# An antibody Fv against a PqqD family protein

The target is a PqqD family protein, or possibly one domain of it, from an Oscillospiraceae bacterium. Its binding site spans strands, neighbouring loops and a helical surface, mixing hydrophobic side chains with lysines and exposed backbone.

Target sequence: MKLKYNFVMNKVADKTVAVAVGDDLANFGGFIKMNDTGAFIFGLLKKDITKEEIINAVMNEYEGVTKPEAEASVSEFLDQLKQSDVIE

Starting heavy and light variable domains: VH: QVQLQQPGTDLVKPGASVKLSCKASGYTSKFIEFHWVKQRPGQGLEWIGNIDTLFGDPNQNEKFKNKATLTVDKSSSTAYMHLSSLTSEDSAVYYCAILIGQVLYWGQGTTLTVSS VL: DIVMTQSQKFMSTSVGDRVSVTCKASQNVGNRVAWYQQKPGQSPKALIYSASNRASGVPDRFTGSGSGTDFTLTISDVQSEDLTEYFCEQLYSLSSTFGGGTKLEIK

Co-folded model of the target and the binder:
């Protein structure tokens, strides 16, 4: 799975902002605002990646996160992206 | 066709709070960004803030940081703006708009009157 | 915040004329500028997006131009219904801002 559109991501204060670029801007002209955890997962989705690989990356990045917690958090995040039609 | 439903008027007393609503329908985009804009009688447009339906993380004009609180209910496609500690300076038309692609679609506005 | 300046608050024109409304950004905003028309008692209506693209249903007499800091809305062959107010907006930054508005009036 991966993001449908090409995004540029920038940190602005305490938020990360994703903006569509090139031809994708015509279909997606707003700003996606997210926290640090969301930005980490969103960044992994710039390339084709599996859900299990995302879960493992989250567990490696954040101390004290159990596998069930990471699974629940990643699943919820991916569901939000699927509902908004931003991943393949 | 895109439609935005806002209450037409609201009359409130100074010092009170109000929660303004904006329900969007008739769009096909899965990502929408709600905008709120203030216009006092005979004045220009003043951007208050925006909030998206993906993560619901608001972004606001610093002038309104302590005045307005923006929320969204994704399941009903409804945005809310809570205005606190109302004064006569808050009497205005409050527009909502949604950004779809690169175009804003505007509601009819809610006329808020703050009067004793 | 990025300041959008419409230096002309009022402009006088006649039906059939060509008029240009200007808007200056305090910093480079690329082409992320929109133009709106607002008639008395009505909500704003989008005319131009991305500096130069006409929104759906907008007559050909409305054209937008510019990039960076200097933007222009041009109305050719002005009609009586065009004698109303126009606003620019930047959508370049997270914090959007509007110009102060320009009212077109009959000469």
């Amino acid at each position: 799975m991966k993001l449908k559109y090409n995004f540029v991501m920038n940190k602005v204060a305490d938020k990360t902002v994703a903006v569509a670029v090139g031809d994708d801007l015509a279909n997606f002209g707003g700003f996606i605002k997210m926290n640090d955890t969301g930005a980490f997962i969103f960044g992994l989705l710039k390339k084709d990646i599996t859900k299990e690989e995302i879960i493992n990356a989250v567990m490696n990045e954040y101390e004290g996160v159990t596998k069930p917690e990471a699974e629940a958090s990643v699943s919820e995040f991916l569901d939000q992206l699927k509902q908004s039609d931003v991943i393949e | 066709q895109v439609q935005l439903q806002q209450p037409g008027t609201d009359l409130v007393k100074p010092g009170a709070s109000v929660k303004l609503s904006c329900k969007a329908s008739g769009y096909t985009s899965k990502f929408i960004e709600f905008h709120w804009v203030k216009q006092r009688p005979g004045q220009g447009l003043e951007w208050i803030g925006n909030i998206d339906t993906l993560f619901g993380d608001p972004n606001q004009n610093e002038k309104f940081k302590n005045k307005a609180t923006l929320t969204v209910d994704k399941s009903s496609s409804t945005a809310y703006m809570h205005l606190s500690s109302l004064t006569s300076e808050d009497s205005a038309v409050y527009y909502c708009a949604i950004l779809i692609g690169q175009v804003l679609y505007w509601g009819q506005g809610t006329t808020l009157t703050v009067s004793s | 915040d990025i300041v959008m300046t419409q230096s002309q608050k009022f402009m006088s024109t006649s039906v059939g004329d060509r008029v240009s409304v200007t808007c200056k950004a305090s910093q480079n905003v690329g082409n992320r500028v929109a133009w709106y028309q607002q008639k008395p008692g009505q909500s704003p209506k989008a005319l131009i997006y991305s500096a130069s693209n006409r929104a759906s249903g907008v007559p050909d007499r409305f054209t937008g131009s510019g990039s960076g800091t200097d933007f222009t809305l041009t109305i050719s062959d002005v009609q009586s219904e065009d004698l109303t107010e126009y606003f620019c907006e930047q959508l370049y930054s997270l914090s959007s801002t509007f110009g102060g508005g320009t009212k077109l009036e009959i000469k």

Numbering is sequential along each chain. All structures and outcomes here are computed predictions, untested by experiment. Each candidate is made from, and compared with, the incumbent, the best design so far.

## Heavy L54T

Versus the starting design, the heavy L54T candidate is probably a much weaker binder. Leu54, in CDR-H2, packs against target Ile32, Gln80 and Leu81. Threonine is shorter and more polar, so it may cover this patch poorly, although no reliable pose emerges to confirm that.

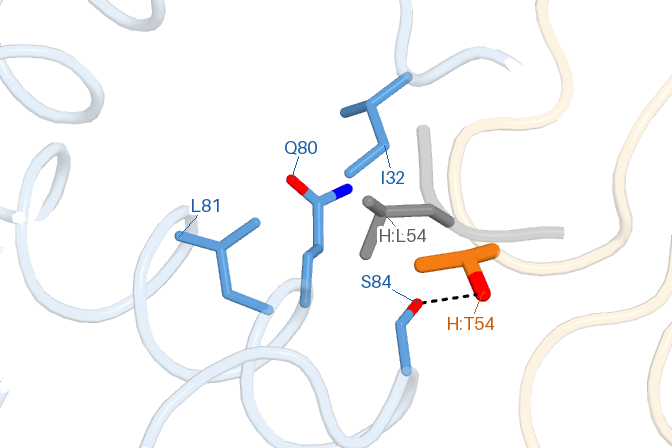
Heavy L54T near target Ile32, Gln80, Leu81 and Ser84, with the old side chain gray, the new one orange and target residues blue. In every panel, a dashed line is a polar contact in that particular model; some don't hold up in repeat predictions, and the text doesn't count them.

## Heavy E33I, D57Q and Q102V

Heavy E33I, D57Q and Q102V together produce far looser predicted binding than the incumbent's. Originally, Glu33 pairs with target Lys33 and hydrogen-bonds to the target Phe31 backbone, Asp57 pairs with target Lys15, and Gln102 rests on target Leu25. Removing two salt bridges at once may be costly, but the pose is uncertain and no single mutation can be blamed.

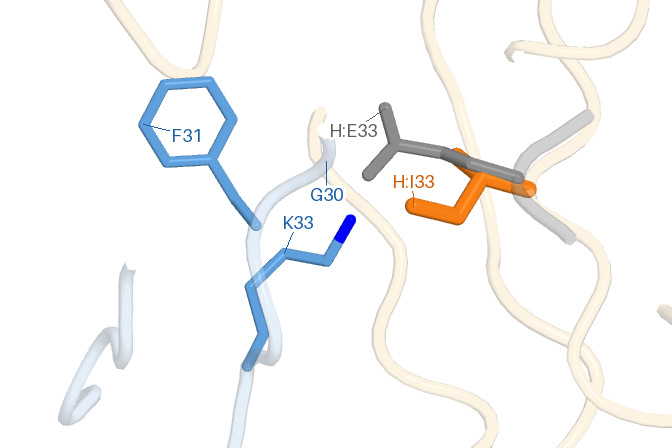
Heavy E33I, laid onto the earlier design's pose, near target Gly30, Phe31 and Lys33.

## Heavy D57Y

With heavy D57Y, the predicted grip on the target tightens. This CDR-H2 position trades its salt bridge with target Lys15 for packing against target Lys33, Met34 and Asn35, plus a hydrogen bond to Asn35. Heavy Phe31 also gains contact with target Ser84 and Val86. A broad ring with a polar tip apparently offers more here than an exposed charge pair. This candidate becomes the incumbent.

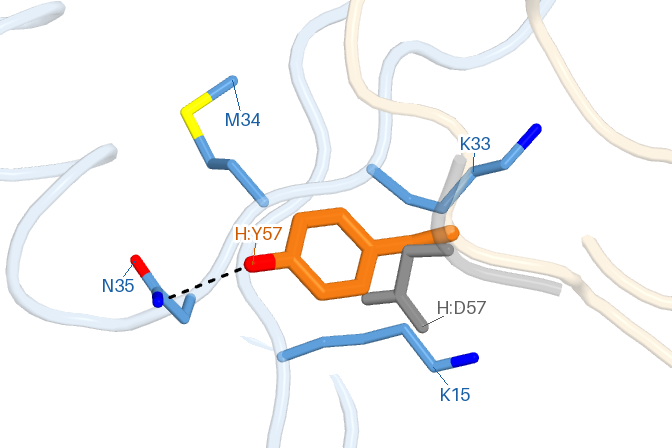
Heavy D57Y beside target Lys15, Lys33, Met34 and Asn35.

## Heavy E33D, L54I and Y57T

After heavy E33D, L54I and Y57T, the binder is expected to hold the target far more loosely than the incumbent does. Aspartate shortens the reach toward target Lys33, isoleucine moves a branch beside target Ile32 and Leu81, and threonine removes the newly gained ring. Any of these could matter, and the model finds no dependable pose.

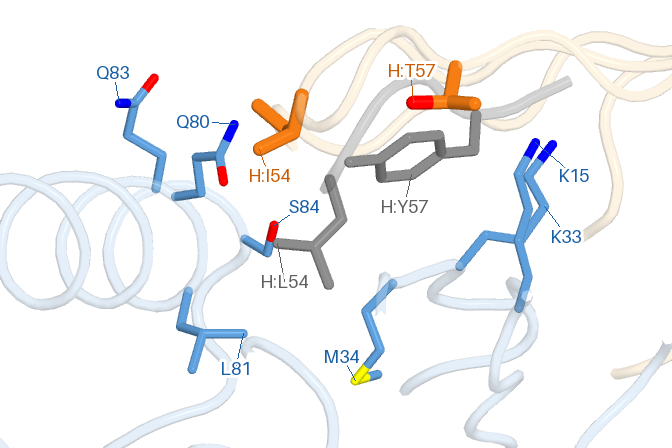
Heavy L54I and Y57T among target Lys15, Lys33, Met34, Gln80 and Leu81.

## Heavy N50L, F55N and Y57F

With heavy N50L, F55N and Y57F, predicted binding goes down sharply. The mutations remove the groups with which Asn50 and Tyr57 hydrogen-bond to target Lys33 and Asn35. They also replace Phe55, which nestles among target Ile32, Met34, Phe77, Gln80 and Leu81. A small amide seems ill suited to that largely hydrophobic pocket, though its effect is not isolated and the pose is unresolved.

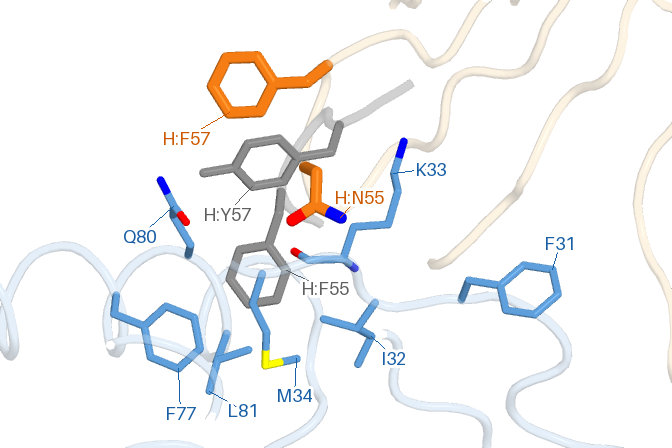
Heavy F55N and Y57F near target Ile32, Lys33, Met34, Phe77 and Leu81.

## Heavy D52E and L54T, light L94H

Versus the incumbent, the candidate with heavy D52E, heavy L54T and light L94H is probably the stronger binder. Thr54 packs on target Gln80, Leu81 and Ser84, hydrogen-bonding to Ser84 and, through its backbone, to Gln80. Glu52 gives up Asp52's bonds with target Lys33 and lies against target Ile32. Heavy Glu33 also loses its salt bridge to that lysine, which gains a bond to the heavy Pro58 backbone. Light His94 keeps leucine's contacts with target Val12, Val17 and Phe31.

L54T alone was predicted to be harmful in the starting design, so its effect appears to depend on context. Perhaps Glu52 covers the Ile32 surface that leucine vacates. All three mutations carry forward.

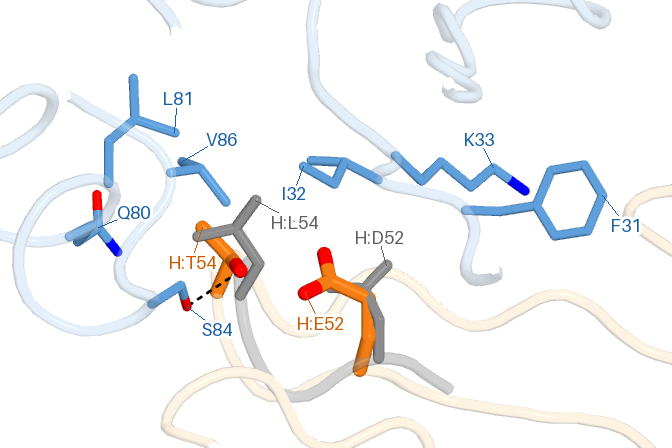
Heavy L54T and D52E near target Ile32, Lys33, Gln80, Leu81 and Ser84.

## Heavy F55L and N59T, light R32H

Heavy F55L and N59T with light R32H produce much looser modelled binding, and no trustworthy pose. Leucine offers less surface to the pocket around target Phe77. The other replacements may be too short to keep heavy Asn59's hydrogen bond to target Lys33 and light Arg32's to the target Gly29 backbone.

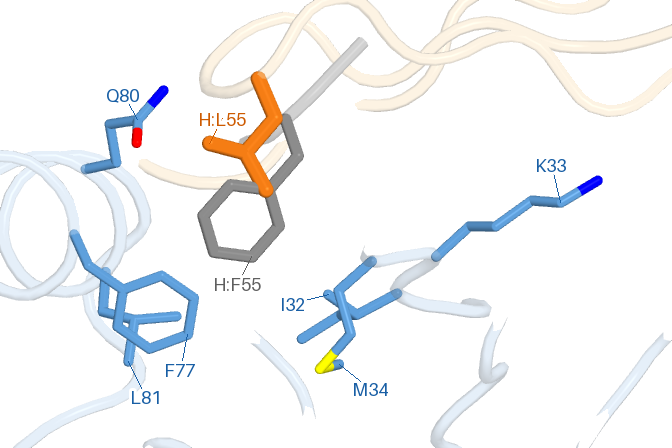
Heavy F55L, laid onto the earlier design's pose, among target Ile32, Met34, Phe77 and Leu81.

## Heavy L99G and Q102R, light H94L

The predicted grip loosens with heavy L99G, heavy Q102R and light H94L. In CDR-H3, Gly99 loses leucine's glancing contact with target Gly29 and Gly30, while Arg102 still packs on target Leu25. Light Leu94 meets the same residues as histidine. Further away, heavy Thr54 loses its bond to target Gln80 and its packing on Leu81. The small local changes do not clearly explain the result.

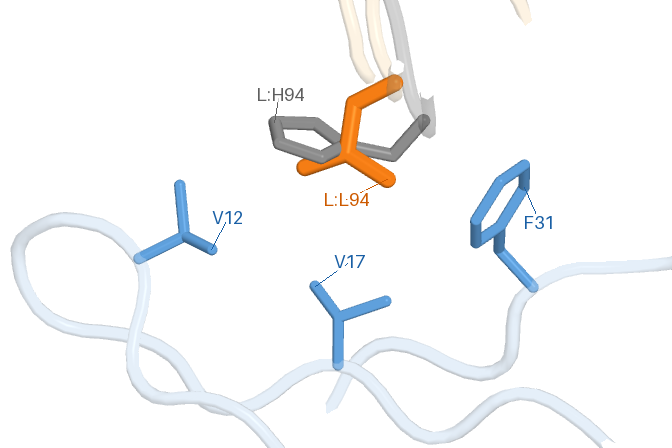
Light H94L against target Val12, Val17 and Phe31.

## Heavy F31R

After heavy F31R, the binder is predicted to hold on more loosely than the incumbent does. In CDR-H1, the phenylalanine packs on target Phe28, Gly30, Ile32 and Ser84. Arginine keeps Phe28 and Ser84 and hydrogen-bonds to the target Phe31 backbone, but loses Gly30 and Ile32. Nearby heavy residues 30, 52 and 54 also shed contacts. The new bond and gains elsewhere apparently cannot replace the ring's fit.

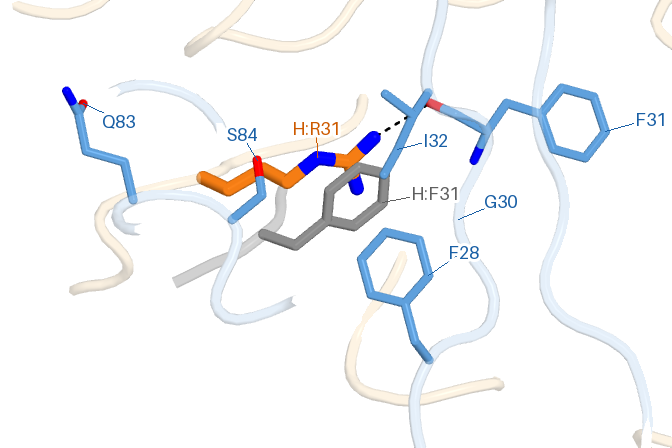
Heavy F31R near target Phe28, Gly30, Phe31, Ile32 and Ser84.

## Heavy F31I and L99I, light L91W

For heavy F31I and L99I with light L91W, computed binding falls steeply and the pose is uncertain. Isoleucine cannot reproduce the flat ring beside target Phe28. Heavy Leu99 only grazes the target glycines, and light Leu91 only grazes target Phe31, yet added branching or bulk could still crowd these loops.

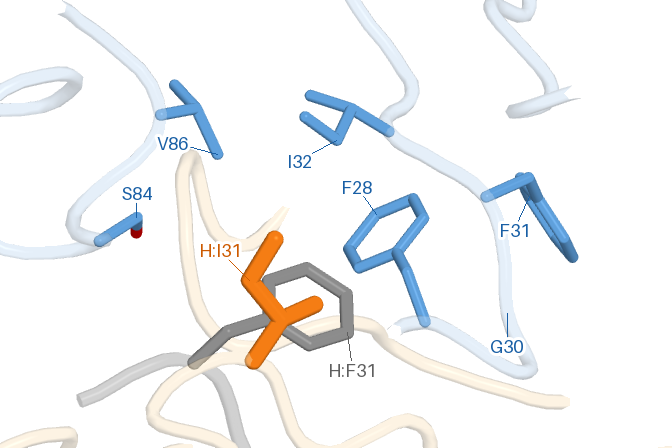
Heavy F31I near target Phe28, Gly30, Ile32 and Ser84.

## Heavy K30N, F31W and E52Q

Versus the incumbent, the heavy K30N, F31W and E52Q candidate is probably a far weaker binder. Asparagine shortens a side chain lying along target Gln83, Ser84 and Asp85, tryptophan enlarges the ring beside target Phe28, and glutamine neutralises the residue on target Ile32. Crowding is plausible, but no credible pose separates these effects.

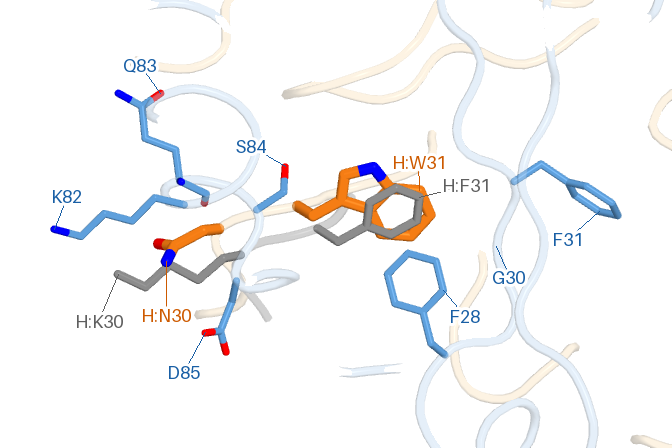
Heavy F31W and K30N, laid onto the earlier design's pose, near target Phe28, Gln83, Ser84 and Asp85.

## Light R32S

Light R32S produces looser predicted binding than the incumbent's. Arg32, in CDR-L1, packs on target Leu25 and hydrogen-bonds to the target Gly29 backbone. Serine merely brushes Leu25 and loses the bond, suggesting that this loop needs a donor with a long reach.

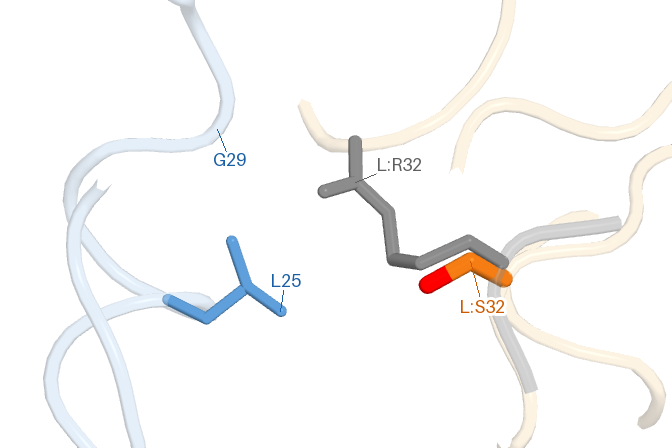
Light R32S beside target Leu25 and Gly29.

## Heavy K30M, T54I and Q102H

With heavy K30M, T54I and Q102H, the modelled grip loosens greatly, leaving no settled pose. Isoleucine lacks the hydroxyl suited to target Ser84, methionine removes a positive charge near target Asp85, and histidine puts a ring beside target Leu25. Losing polar complementarity along the helix is one possible cause.

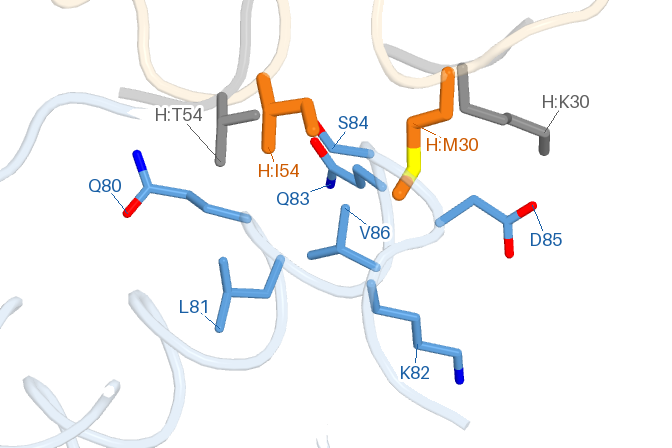
Heavy T54I and K30M, laid onto the earlier design's pose, near target Gln80, Leu81, Ser84 and Asp85.

## Heavy E33L, light G30N and S93T

After heavy E33L with light G30N and S93T, the binder is expected to hold on more tightly than the incumbent does. Heavy Glu33, already without its salt bridge, exchanges a hydrogen bond to the target Phe31 backbone for leucine packing on that residue. Heavy Asn50 and Glu52 also close on target Phe31, and Glu52 bonds to the target Lys33 backbone, while heavy Phe31 loses target Gly30 and Ile32.

Light Asn30 makes no persistent contact, and light Thr93 only skims target Val19 and Phe31. Better enclosure of that target ring may explain the gain, but the credit is shared. This candidate becomes the incumbent.

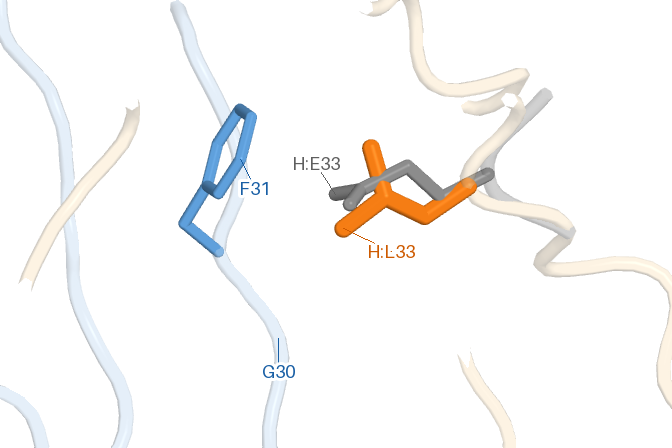
Heavy E33L beside target Gly30 and Phe31.

## Heavy S29L and L99G, light H94L

With heavy S29L, heavy L99G and light H94L, predicted binding drops far below the incumbent's. Leu29 adds bulk at a marginal contact with target Ser84, Gly99 removes the side chain now packing on target Gly29, and light Leu94 replaces the imidazole against target Val12, Val17 and Phe31. The pose is unreliable. L99G and H94L have now appeared together in two unfavourable predictions, but neither is tested alone.

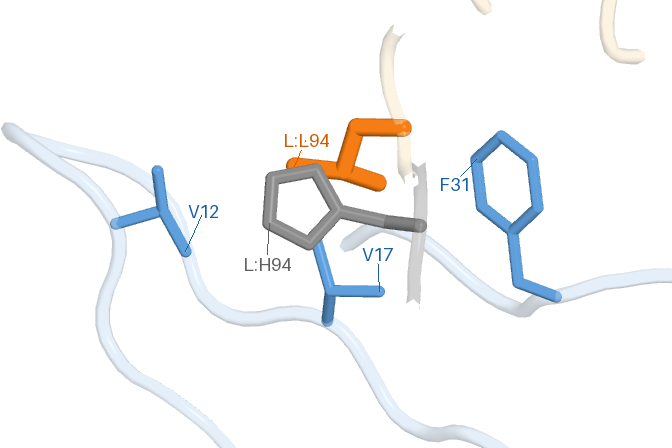
Light H94L near target Val12, Val17 and Phe31.

## What the target wants from a binder

The best design carries heavy E33L, D52E, L54T and D57Y with light G30N, S93T and L94H. It is predicted to bind far better than the start, with a confidently modelled interface.

Final sequences: VH: QVQLQQPGTDLVKPGASVKLSCKASGYTSKFILFHWVKQRPGQGLEWIGNIETTFGYPNQNEKFKNKATLTVDKSSSTAYMHLSSLTSEDSAVYYCAILIGQVLYWGQGTTLTVSS VL: DIVMTQSQKFMSTSVGDRVSVTCKASQNVNNRVAWYQQKPGQSPKALIYSASNRASGVPDRFTGSGSGTDFTLTISDVQSEDLTEYFCEQLYTHSSTFGGGTKLEIK

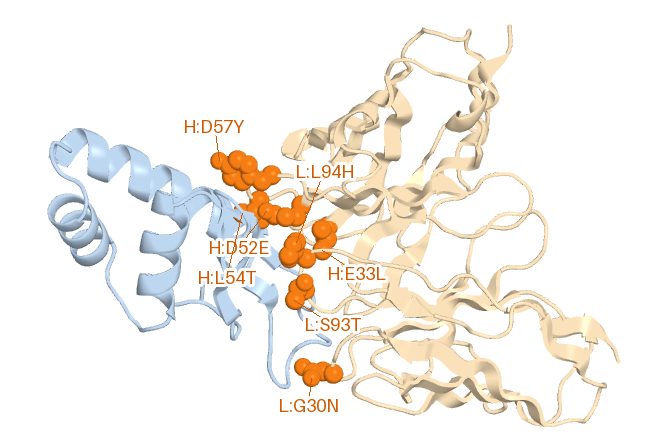
The final complex, with the target pale blue, the binder pale orange and side chains that differ from the start as orange spheres.

The predictions favor an interface centred on CDR-H2. Heavy Phe55 fills the hydrophobic pocket between strand and helix, and heavy Tyr57 covers target Lys15, Lys33 and Met34. Heavy Thr54 offers a small hydroxyl to target Ser84, favored only in the company of Tyr57, Glu52 and light His94. Around target Phe31, the preferred combination is heavy Leu33, Asn50 and Glu52 with light His94. The target's loop is met by heavy Phe31 on Phe28, heavy Leu99 on Gly29, and the long donor light Arg32 at the Gly29 backbone.

Single mutations argue against arginine at heavy 31, serine at light 32, and threonine at heavy 54 in the starting context. Combined mutations caution, less directly, against shrinking heavy 55, resizing heavy 31 or stripping heavy 99. The starting salt bridges appear dispensable when packing and hydrogen bonds take their place.